# Designing a nanobody against a UPF0033 domain protein

The target is a UPF0033 domain-containing protein from Rhodospirillales.

Target sequence: MTIEKKHFLDITADVCPMTFVKTRLLIEKMSSGENAEIRLVGAEPIENVPASVRELGHTVLKIEPEEQDSKSGDNIVHLLTIHKN

Starting nanobody, numbered sequentially along the chain: QVQLVESGGGSVQAGGSLRLSCAASGSTDSIDFMGWFRQAPGKEREGVAALLIGSGFKYYANSVKGRFTVSLDNAKNTVYLQMNSLKPEDTALYYCAALSFEEFSGYSGNDLNYWGQGTQVTVSA

Co-folded model of the target and the binder:
């Protein structure tokens, strides 16, 4: 089994436009065929960052809660996995 | 380190134009991003326009799309913001910012590494 190189970006402390800017910078430094994981939180980044990845011509492999545990109404951190085409 | 100096602010009537400049000096080789932010009295600072140095990709806030243009002169290490069709709501202190993007690893915080002093833009009705 060949393991593809994997990148990681944590934007849970960022707000627009820095969530998008940092995601774009990450993709620009990746090579075709590489994957990345991106930690993000908040309704707007959870919807818009994956949409931006697709608009750039790359693939969203999955986006899912990092952990399903809270009953306090806290924002749920998500892990977004992308593939650079 | 990197120093950023803004210029080109001033007062204009609505519908007018201004061009802001941000000259970068010092250790500029590692800068990946340059951008413009603004802050009006009593409001939080907001991103206006950005340019990713390697690709030339440009971002604009929805409120300025079609009116503002960001550009770069690599020979002078200077980023510009051309502001056309100015409105009173564009009145703010405008800041230049730059970011060096580290290796492919986790990033946290609002890491704009360098900020300029700001230049005032005032648009009267």
């Amino acid at each position: 089994m060949t393991i593809e190189k994997k990148h990681f970006l944590d934007i849970t402390a960022d707000v627009c436009p820095m969530t998008f800017v940092k995601t774009r910078l990450l993709i620009e430094k990746m090579s075709s065929g590489e994957n990345a994981e991106i930690r993000l939180v908040g309704a707007e980044p959870i919807e818009n960052v994956p949409a931006s990845v697709r608009e750039l011509g790359h693939t969203v492999l999955k986006i899912e809660p990092e952990e399903q545990d809270s009953k306090s109404g806290d924002n749920i951190v998500h892990l977004l996995t992308i593939h650079k085409n | 380190q990197v120093q950023l100096v803004e210029s080109g602010g001033g007062s204009v009537q609505a519908g007018g134009s201004l061009r802001l400049s941000c000259a970068a000096s010092g250790s500029t080789d590692s800068i990946d991003f340059m951008g413009w932010f603004r802050q009006a009295p009593g409001k939080e600072r907001e991103g206006v326009a950005a340019l990713l140095i390697g690709s030339g990709f440009k971002y604009y806030a929805n409120s300025v799309k079609g009116r503002f243009t960001v550009s770069l002169d690599n020979a002078k290490n200077t980023v510009y913001l051309q502001m056309n069709s100015l409105k009173p709501e564009d009145t703010a202190l405008y800041y230049c910012a730059a970011l060096s993007f580290e290796e492919f690893s986790g990033y946290s915080g609002n890491d704009l590494n360098y900020w300029g002093q700001g230049t005032q833009v005032t648009v009267s009705a």

All structures here are computer models, and every effect on binding is predicted from them rather than measured.

## The CDR loops and the target's helical face

What happens when the binder takes F33M in CDR1 and E103L in CDR3?

Result: Predicted affinity increases, and this variant becomes the reference, the design to beat. Phe33 lay against target Val21, whereas Met33 reaches target Met18. Glu103 had no steady partner, but Leu103 packs against target Leu26 and Lys29. Binder Tyr59 also picks up target Phe20. Added nonpolar contact is a plausible cause, though the two mutations cannot be judged separately.

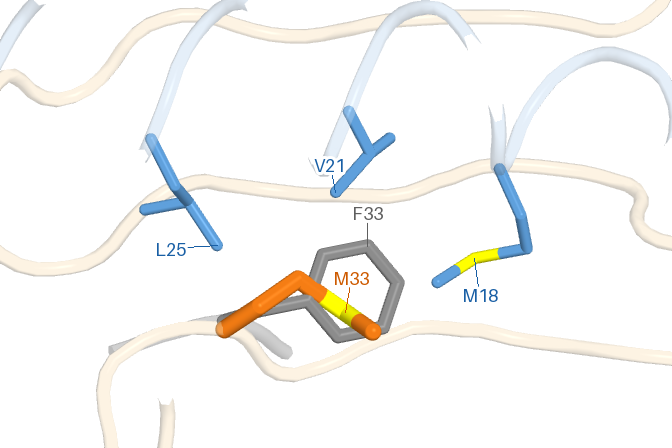
F33M beside target Met18, Val21 and Leu25, with the old side chain gray, the new one orange and target residues blue. The close-ups each come from a single predicted structure, whose polar contacts are dashed; the discussion ignores those that don't recur across predictions.

How does the binder respond to G54R in CDR2 together with Y107G in CDR3?

Result: The pair raises predicted affinity and is carried forward. The contacts do not explain why. Gly54 had no lasting contact, and Arg54 brings a positive charge close to target Lys29, which would normally repel it. Position 107 only grazes target Phe8 as either tyrosine or glycine, while binder Leu52 and Tyr59 lose some packing.

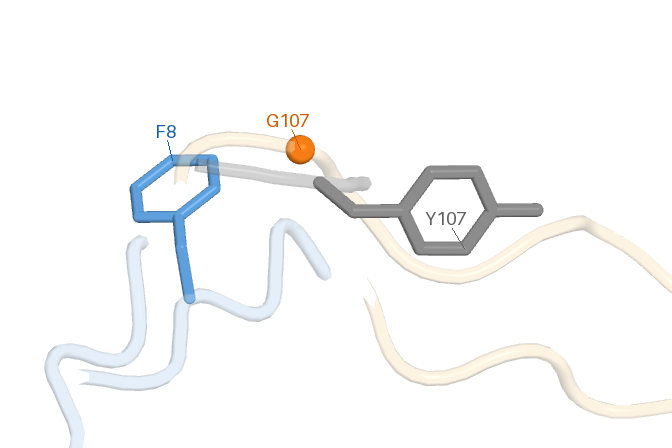
Y107G next to target Phe8.

What does a larger hydrophobic side chain, L52F, do in CDR2?

Result: Predicted affinity decreases, so Leu52 stays. Leucine rests on target Arg24 and Leu25, and phenylalanine adds Phe20 and Val21. Binder Tyr59 and Leu99 gain contacts too, but Met33 loses target Met18. The ring may shift the fit enough to cost more than it adds: touching more residues need not make a better interface.

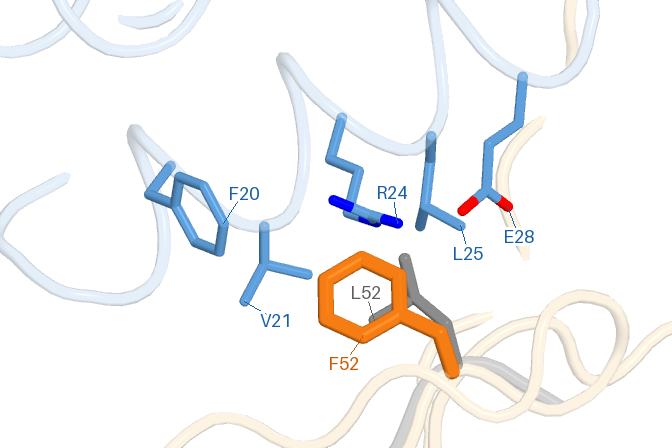
L52F among target Phe20, Val21, Arg24, Leu25 and Glu28.

Suppose Y59K in CDR2 is combined with L103I in CDR3: what follows?

Result: The variant has lower predicted affinity and is set aside. Tyr59 touched target Pro17, and Lys59 extends that to Phe20 and Val21, although it puts a charge by a nonpolar patch. Ile103 loses all the steady packing that leucine made with target His7, Leu26 and Lys29. Branching nearer the backbone may spoil its reach, but either mutation could be responsible.

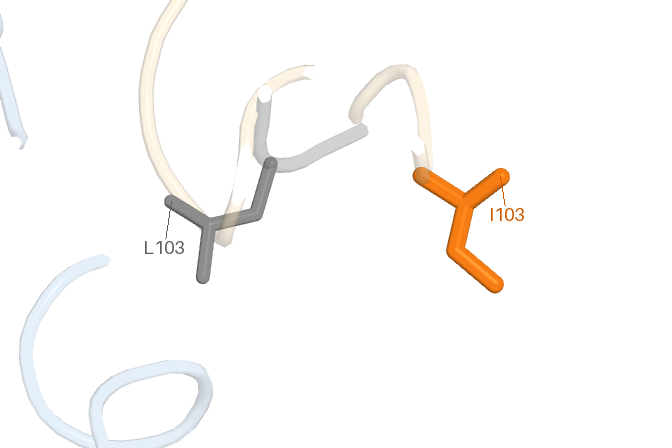
L103I, with the old binder laid onto the new pose and no target residue near enough to draw.

## Around target Arg24, Glu28 and Lys29

What comes of swapping a ring for an acid with F57E in CDR2?

Result: Predicted affinity increases, making this the new reference. Phe57 simply packed against target Arg24; Glu57 keeps that packing and adds a salt bridge. Nearby, binder Tyr59 moves from target Pro17 to Phe20 and Val21, Ser55 loses its hydrogen bond to target Glu28, and binder Asp32 comes close to that same acid. The new charge pair probably outweighs these costs.

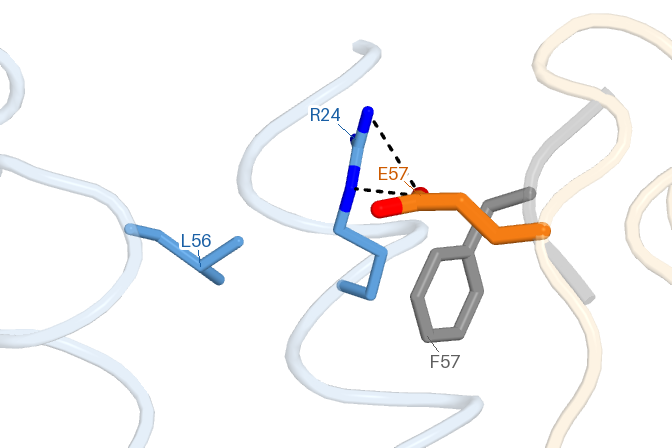
F57E with target Arg24 and Leu56.

How do D32A in CDR1 and G106L in CDR3 affect the interface?

Result: Together they decrease predicted affinity, and neither is kept. Ala32 still packs on target Leu25 and avoids the like charge of Glu28, but it gives up aspartate's salt bridge to Lys29. Position 106 finds no steady partner before or after. Binder Phe101 and Phe104 gain some packing, apparently too little to offset the lost bridge or the lost flexibility of glycine.

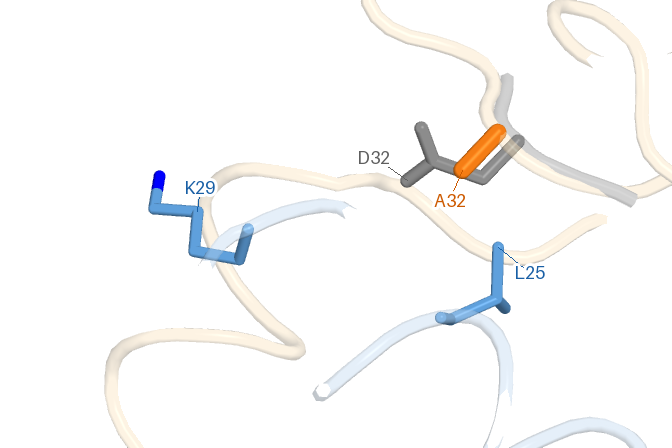
D32A near target Leu25 and Lys29.

What about another acid in CDR2, through S55D?

Result: Predicted affinity decreases, and serine remains. Ser55 only brushed target Arg24. Asp55 forms a salt bridge with it, but also sits near target Glu28. Since binder Glu57 already pairs with Arg24, a second bridge may be worth less than the new repulsion costs, even though binder Asp32 is no longer close to Glu28.

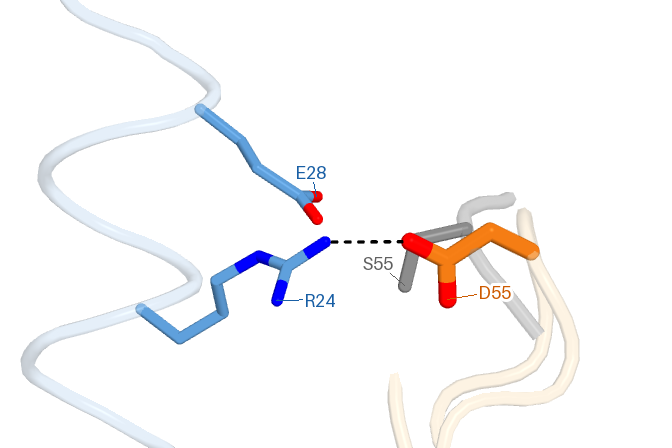
S55D with target Arg24 and Glu28.

Where do D32N in CDR1 and L99R in CDR3 leave the design?

Result: Predicted affinity decreases sharply, and the variant is dropped. The model cannot place it reliably on the target, so no new contacts can be read. Asparagine lacks the charge that paired Asp32 with target Lys29. Leu99 lay just at the edge of target Leu25, and an arginine there might sit badly on a face already rich in positive charge. Both explanations are conjecture.

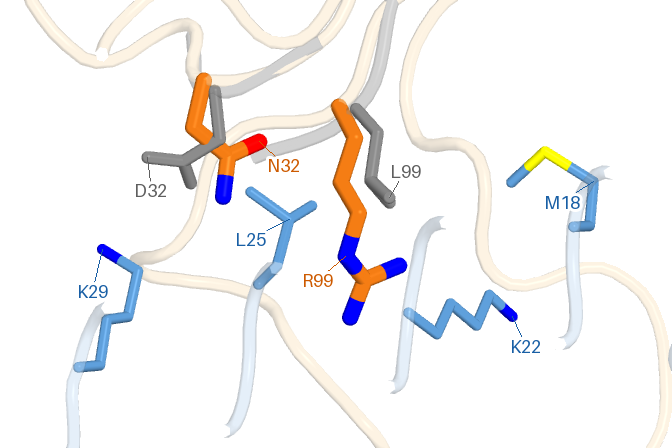
L99R and D32N laid onto the earlier design's pose, with target Met18, Lys22, Leu25 and Lys29.

## CDR3 and the rim of the site

What happens when two CDR3 glycines are replaced, by G106N and G109A?

Result: Predicted affinity is essentially unchanged, so the reference stands. Asn106, like the glycine, has no steady contact. Gly109 skimmed target Asp10, whereas Ala109 makes a backbone hydrogen bond with Phe8 in a target strand. Binder Gly107 bonds to that backbone too, and Leu103 reaches target Met30. Such bonds may do little more than replace bonds to water.

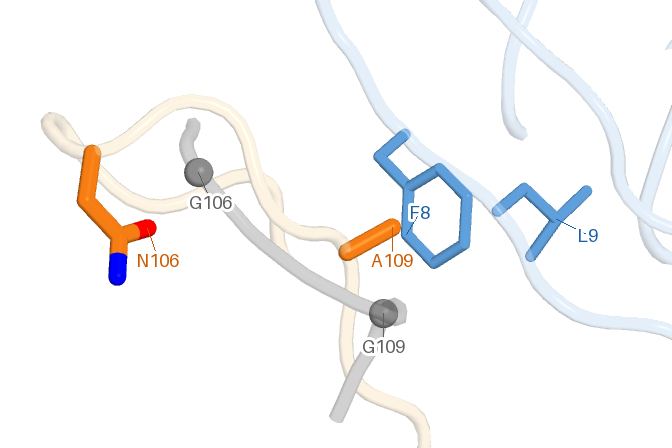
G109A and G106N by target Phe8 and Leu9.

How does the design fare with R54H in CDR2 and D111E in CDR3?

Result: An increase in predicted affinity makes this variant the reference. His54 keeps arginine's packing against target Glu28 and, being mostly neutral, removes the like charge near Lys29. Asp111 hardly reached target Lys22, while glutamate, one carbon longer, packs against it and forms a salt bridge. Both changes make electrostatic sense, but their shares are unknown.

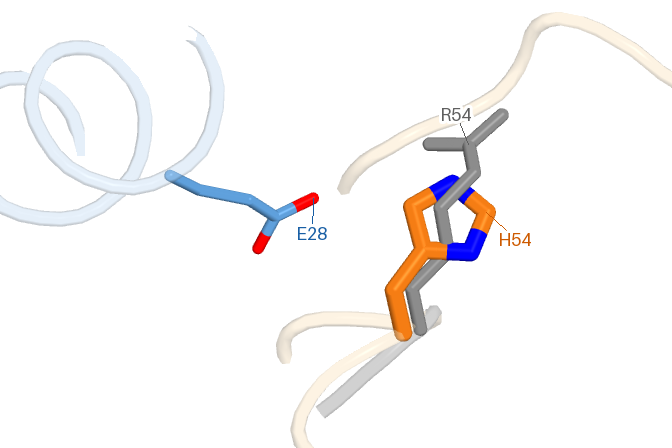
R54H against target Glu28.

## Position 59 and the CDR3 loop

What is the effect of Y59T in CDR2 paired with G109M in CDR3?

Result: There is a large decrease in predicted affinity, and both are discarded. In this reference, Tyr59 covers target Phe20, Val21 and Arg24; the shorter threonine merely grazes Pro17 and Val21. Met109 packs on target Leu26 but lacks the backbone hydrogen bond that Gly109 now makes with Phe8. Binder Phe101 loses Leu26, perhaps displaced by the methionine, while Met33 gains target Val21. Either site could account for the drop.

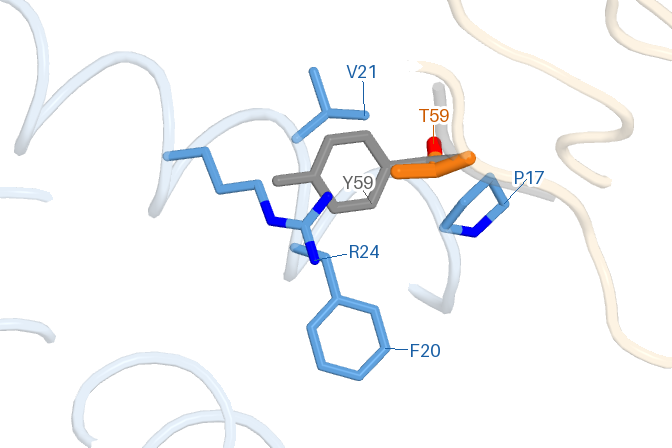
Y59T facing target Pro17, Phe20, Val21 and Arg24.

And if glutamine goes into both CDR2 and CDR3, as Y59Q and L103Q?

Result: Predicted affinity decreases steeply, leaving the reference in place. Of tyrosine's three target partners, Gln59 retains only Val21. Gln103 has no stable contact where leucine met target His7, Leu26 and Lys29. Two patches of packing shrink at once, probably because polar amides suit these surfaces poorly.

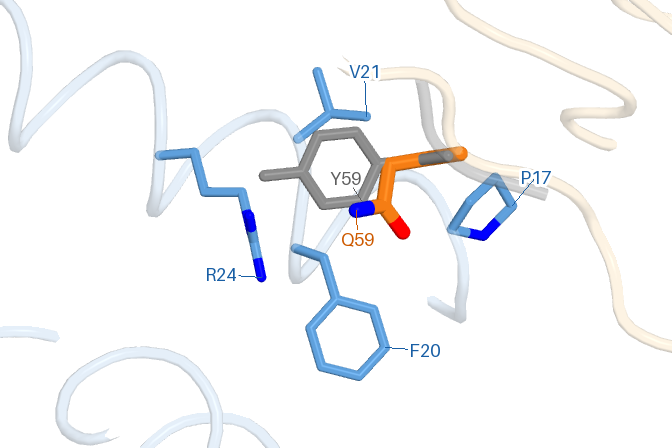
Y59Q with target Pro17, Phe20, Val21 and Arg24.

What does G109V do by itself in CDR3?

Result: Predicted affinity holds about level, and the variant is not adopted. Val109 preserves glycine's backbone hydrogen bond to target Phe8 and adds packing against Leu9. There is evidently room for a small branched side chain, though the extra contact brings no clear benefit.

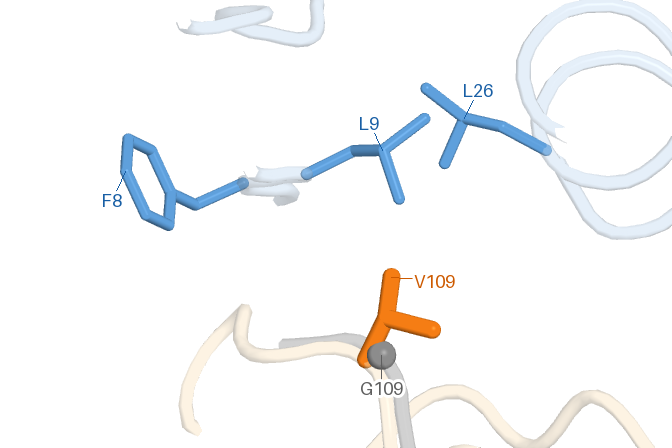
G109V beside target Phe8, Leu9 and Leu26.

How do two hydrophobic substitutions, Y59I in CDR2 and L99V in CDR3, play out?

Result: The pair decreases predicted affinity by a wide margin and is rejected. Ile59 keeps tyrosine's contacts with target Phe20, Val21 and Arg24 and adds Pro17. Val99 loses only leucine's faint touch on target Leu25. These contacts do not account for so large a change.

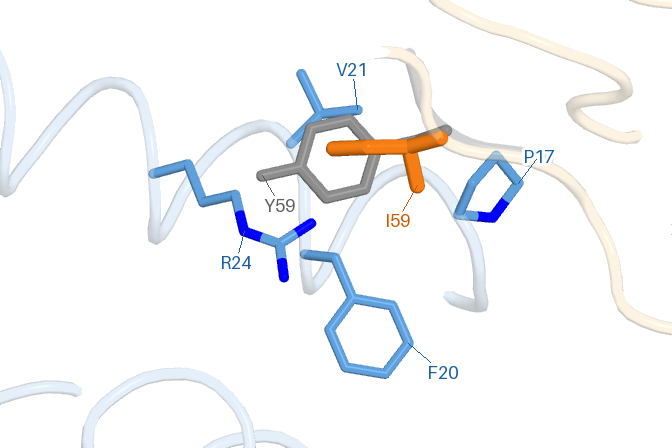
Y59I near target Pro17, Phe20, Val21 and Arg24.

What follows from Y59E in CDR2 alongside G106L in CDR3?

Result: Predicted affinity falls a long way, so neither is retained. Glu59 still packs on target Phe20 and Val21, and trades tyrosine's packing on Arg24 for a salt bridge. Leu106 meets target Leu26, where glycine only skirted Lys5, Lys6 and His7. Binder His54 loses target Glu28, while Met33 gains target Val21. A charge against nonpolar residues and beside binder Glu57 may be costly, but G106L has now appeared in two losing variants and is also suspect.

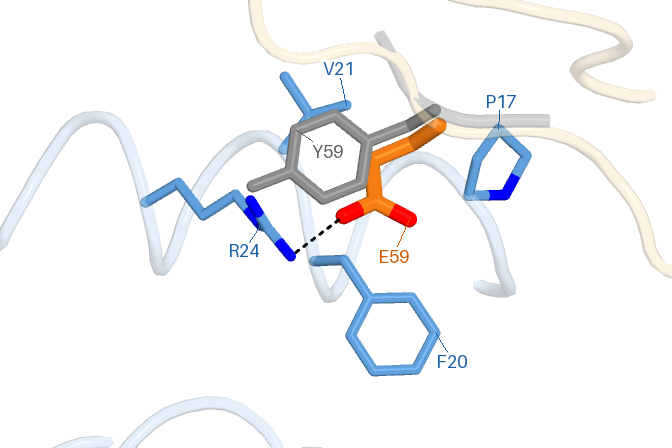
Y59E among target Pro17, Phe20, Val21 and Arg24.

What does S105E change in CDR3?

Result: Predicted affinity scarcely moves, and serine stays. Ser105 made only slight contact with target Lys5, and Glu105 forms a salt bridge with it. A bridge at the edge of the site, likely exposed to water, may contribute very little.

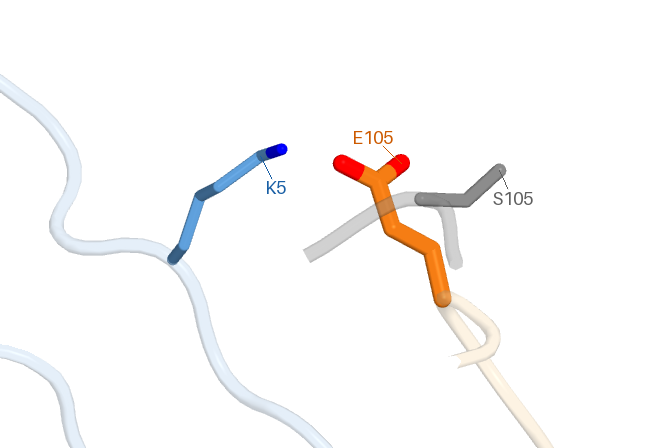
S105E and target Lys5, with the old binder laid onto the new pose.

What happens when G109V is joined by N113M, also in CDR3?

Result: This combination increases predicted affinity and becomes the reference. Val109 packs on target Leu9, this time without glycine's backbone bond to Phe8. Asn113 had no steady contact, Met113 just brushes target Met18, and binder Phe101 loses its packing on target Lys29. Because G109V alone made no clear difference, the gain points to N113M, by itself or together with the valine. The contacts leave the mechanism unclear.

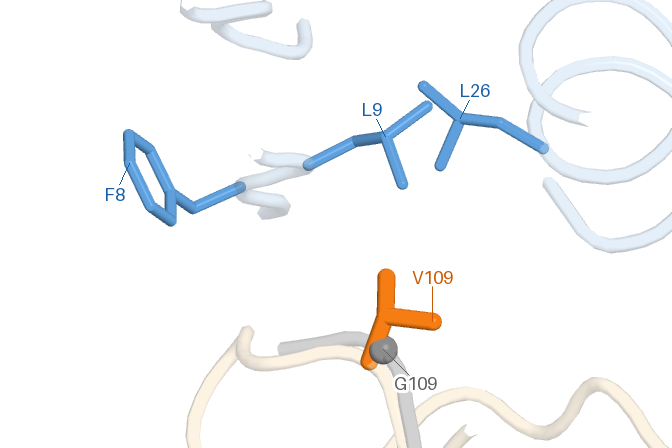
G109V with target Phe8, Leu9 and Leu26.

How does Y59I behave alone in CDR2?

Result: Predicted affinity stays about the same, and Tyr59 is kept. Isoleucine again covers tyrosine's target partners Phe20, Val21 and Arg24, plus Pro17, so an aromatic ring seems unnecessary. This casts suspicion on L99V for the earlier large drop, perhaps through an effect on CDR3's shape, although the reference has changed since then.

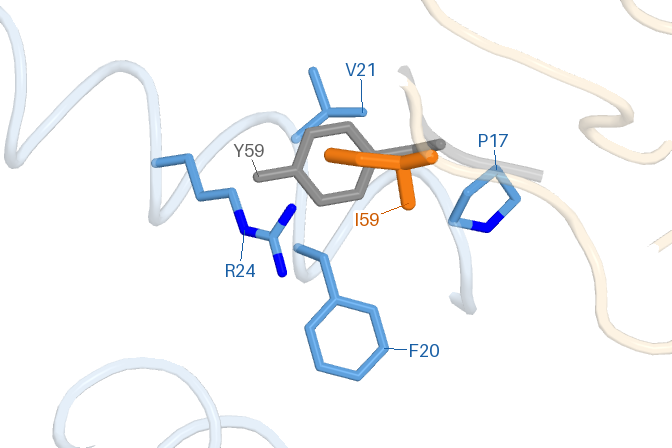
Y59I against target Pro17, Phe20, Val21 and Arg24.

## The complete interface

The best design carries F33M, G54H (by way of arginine), F57E, E103L, Y107G, G109V, D111E and N113M. Its predicted affinity is far above that of the starting nanobody, and its interface is modelled with confidence.

Final sequence: QVQLVESGGGSVQAGGSLRLSCAASGSTDSIDMMGWFRQAPGKEREGVAALLIHSGEKYYANSVKGRFTVSLDNAKNTVYLQMNSLKPEDTALYYCAALSFELFSGGSVNELMYWGQGTQVTVSA

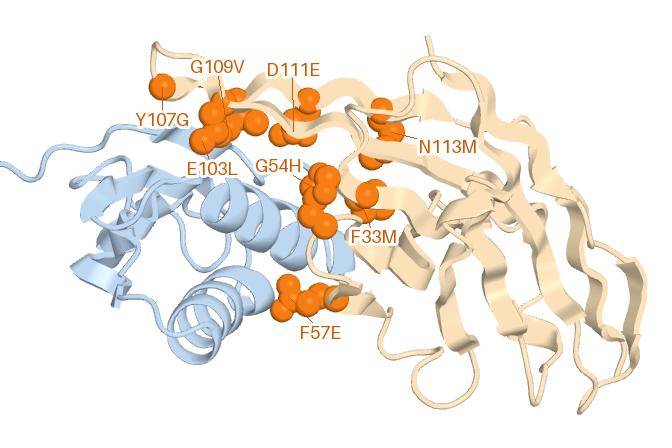
The final complex, with the target pale blue, the binder pale orange and side chains that differ from the start as orange spheres.

What does this target want from a binder? The predictions favor hydrophobic cover for its helical face. Binder Met33 and framework Phe37 meet target Met18, Leu52 lies on Val21, Arg24 and Leu25, and position 59 covers Phe20, Val21 and Arg24, where tyrosine and isoleucine both serve. In CDR3, Phe101 spans target Leu9, Lys22, Leu25 and Leu26, while Leu103 meets His7, Leu26, Lys29 and Met30. Along the target strand, Gly107 bonds to the backbone of Phe8 and Val109 rests on Leu9. Met113 is favored alongside that valine despite little direct contact.

Around this core, the predictions favor one acid for each of three target charges: binder Asp32 for Lys29, Glu57 for Arg24 and Glu111 for Lys22. A mostly neutral His54 fits beside target Glu28.

They disfavor phenylalanine at binder position 52 and aspartate at 55. With less certainty, since these mutations came in pairs, they also argue against charged or short polar residues at 59, leucine at 106, and replacing Asp32, Leu99 or Leu103.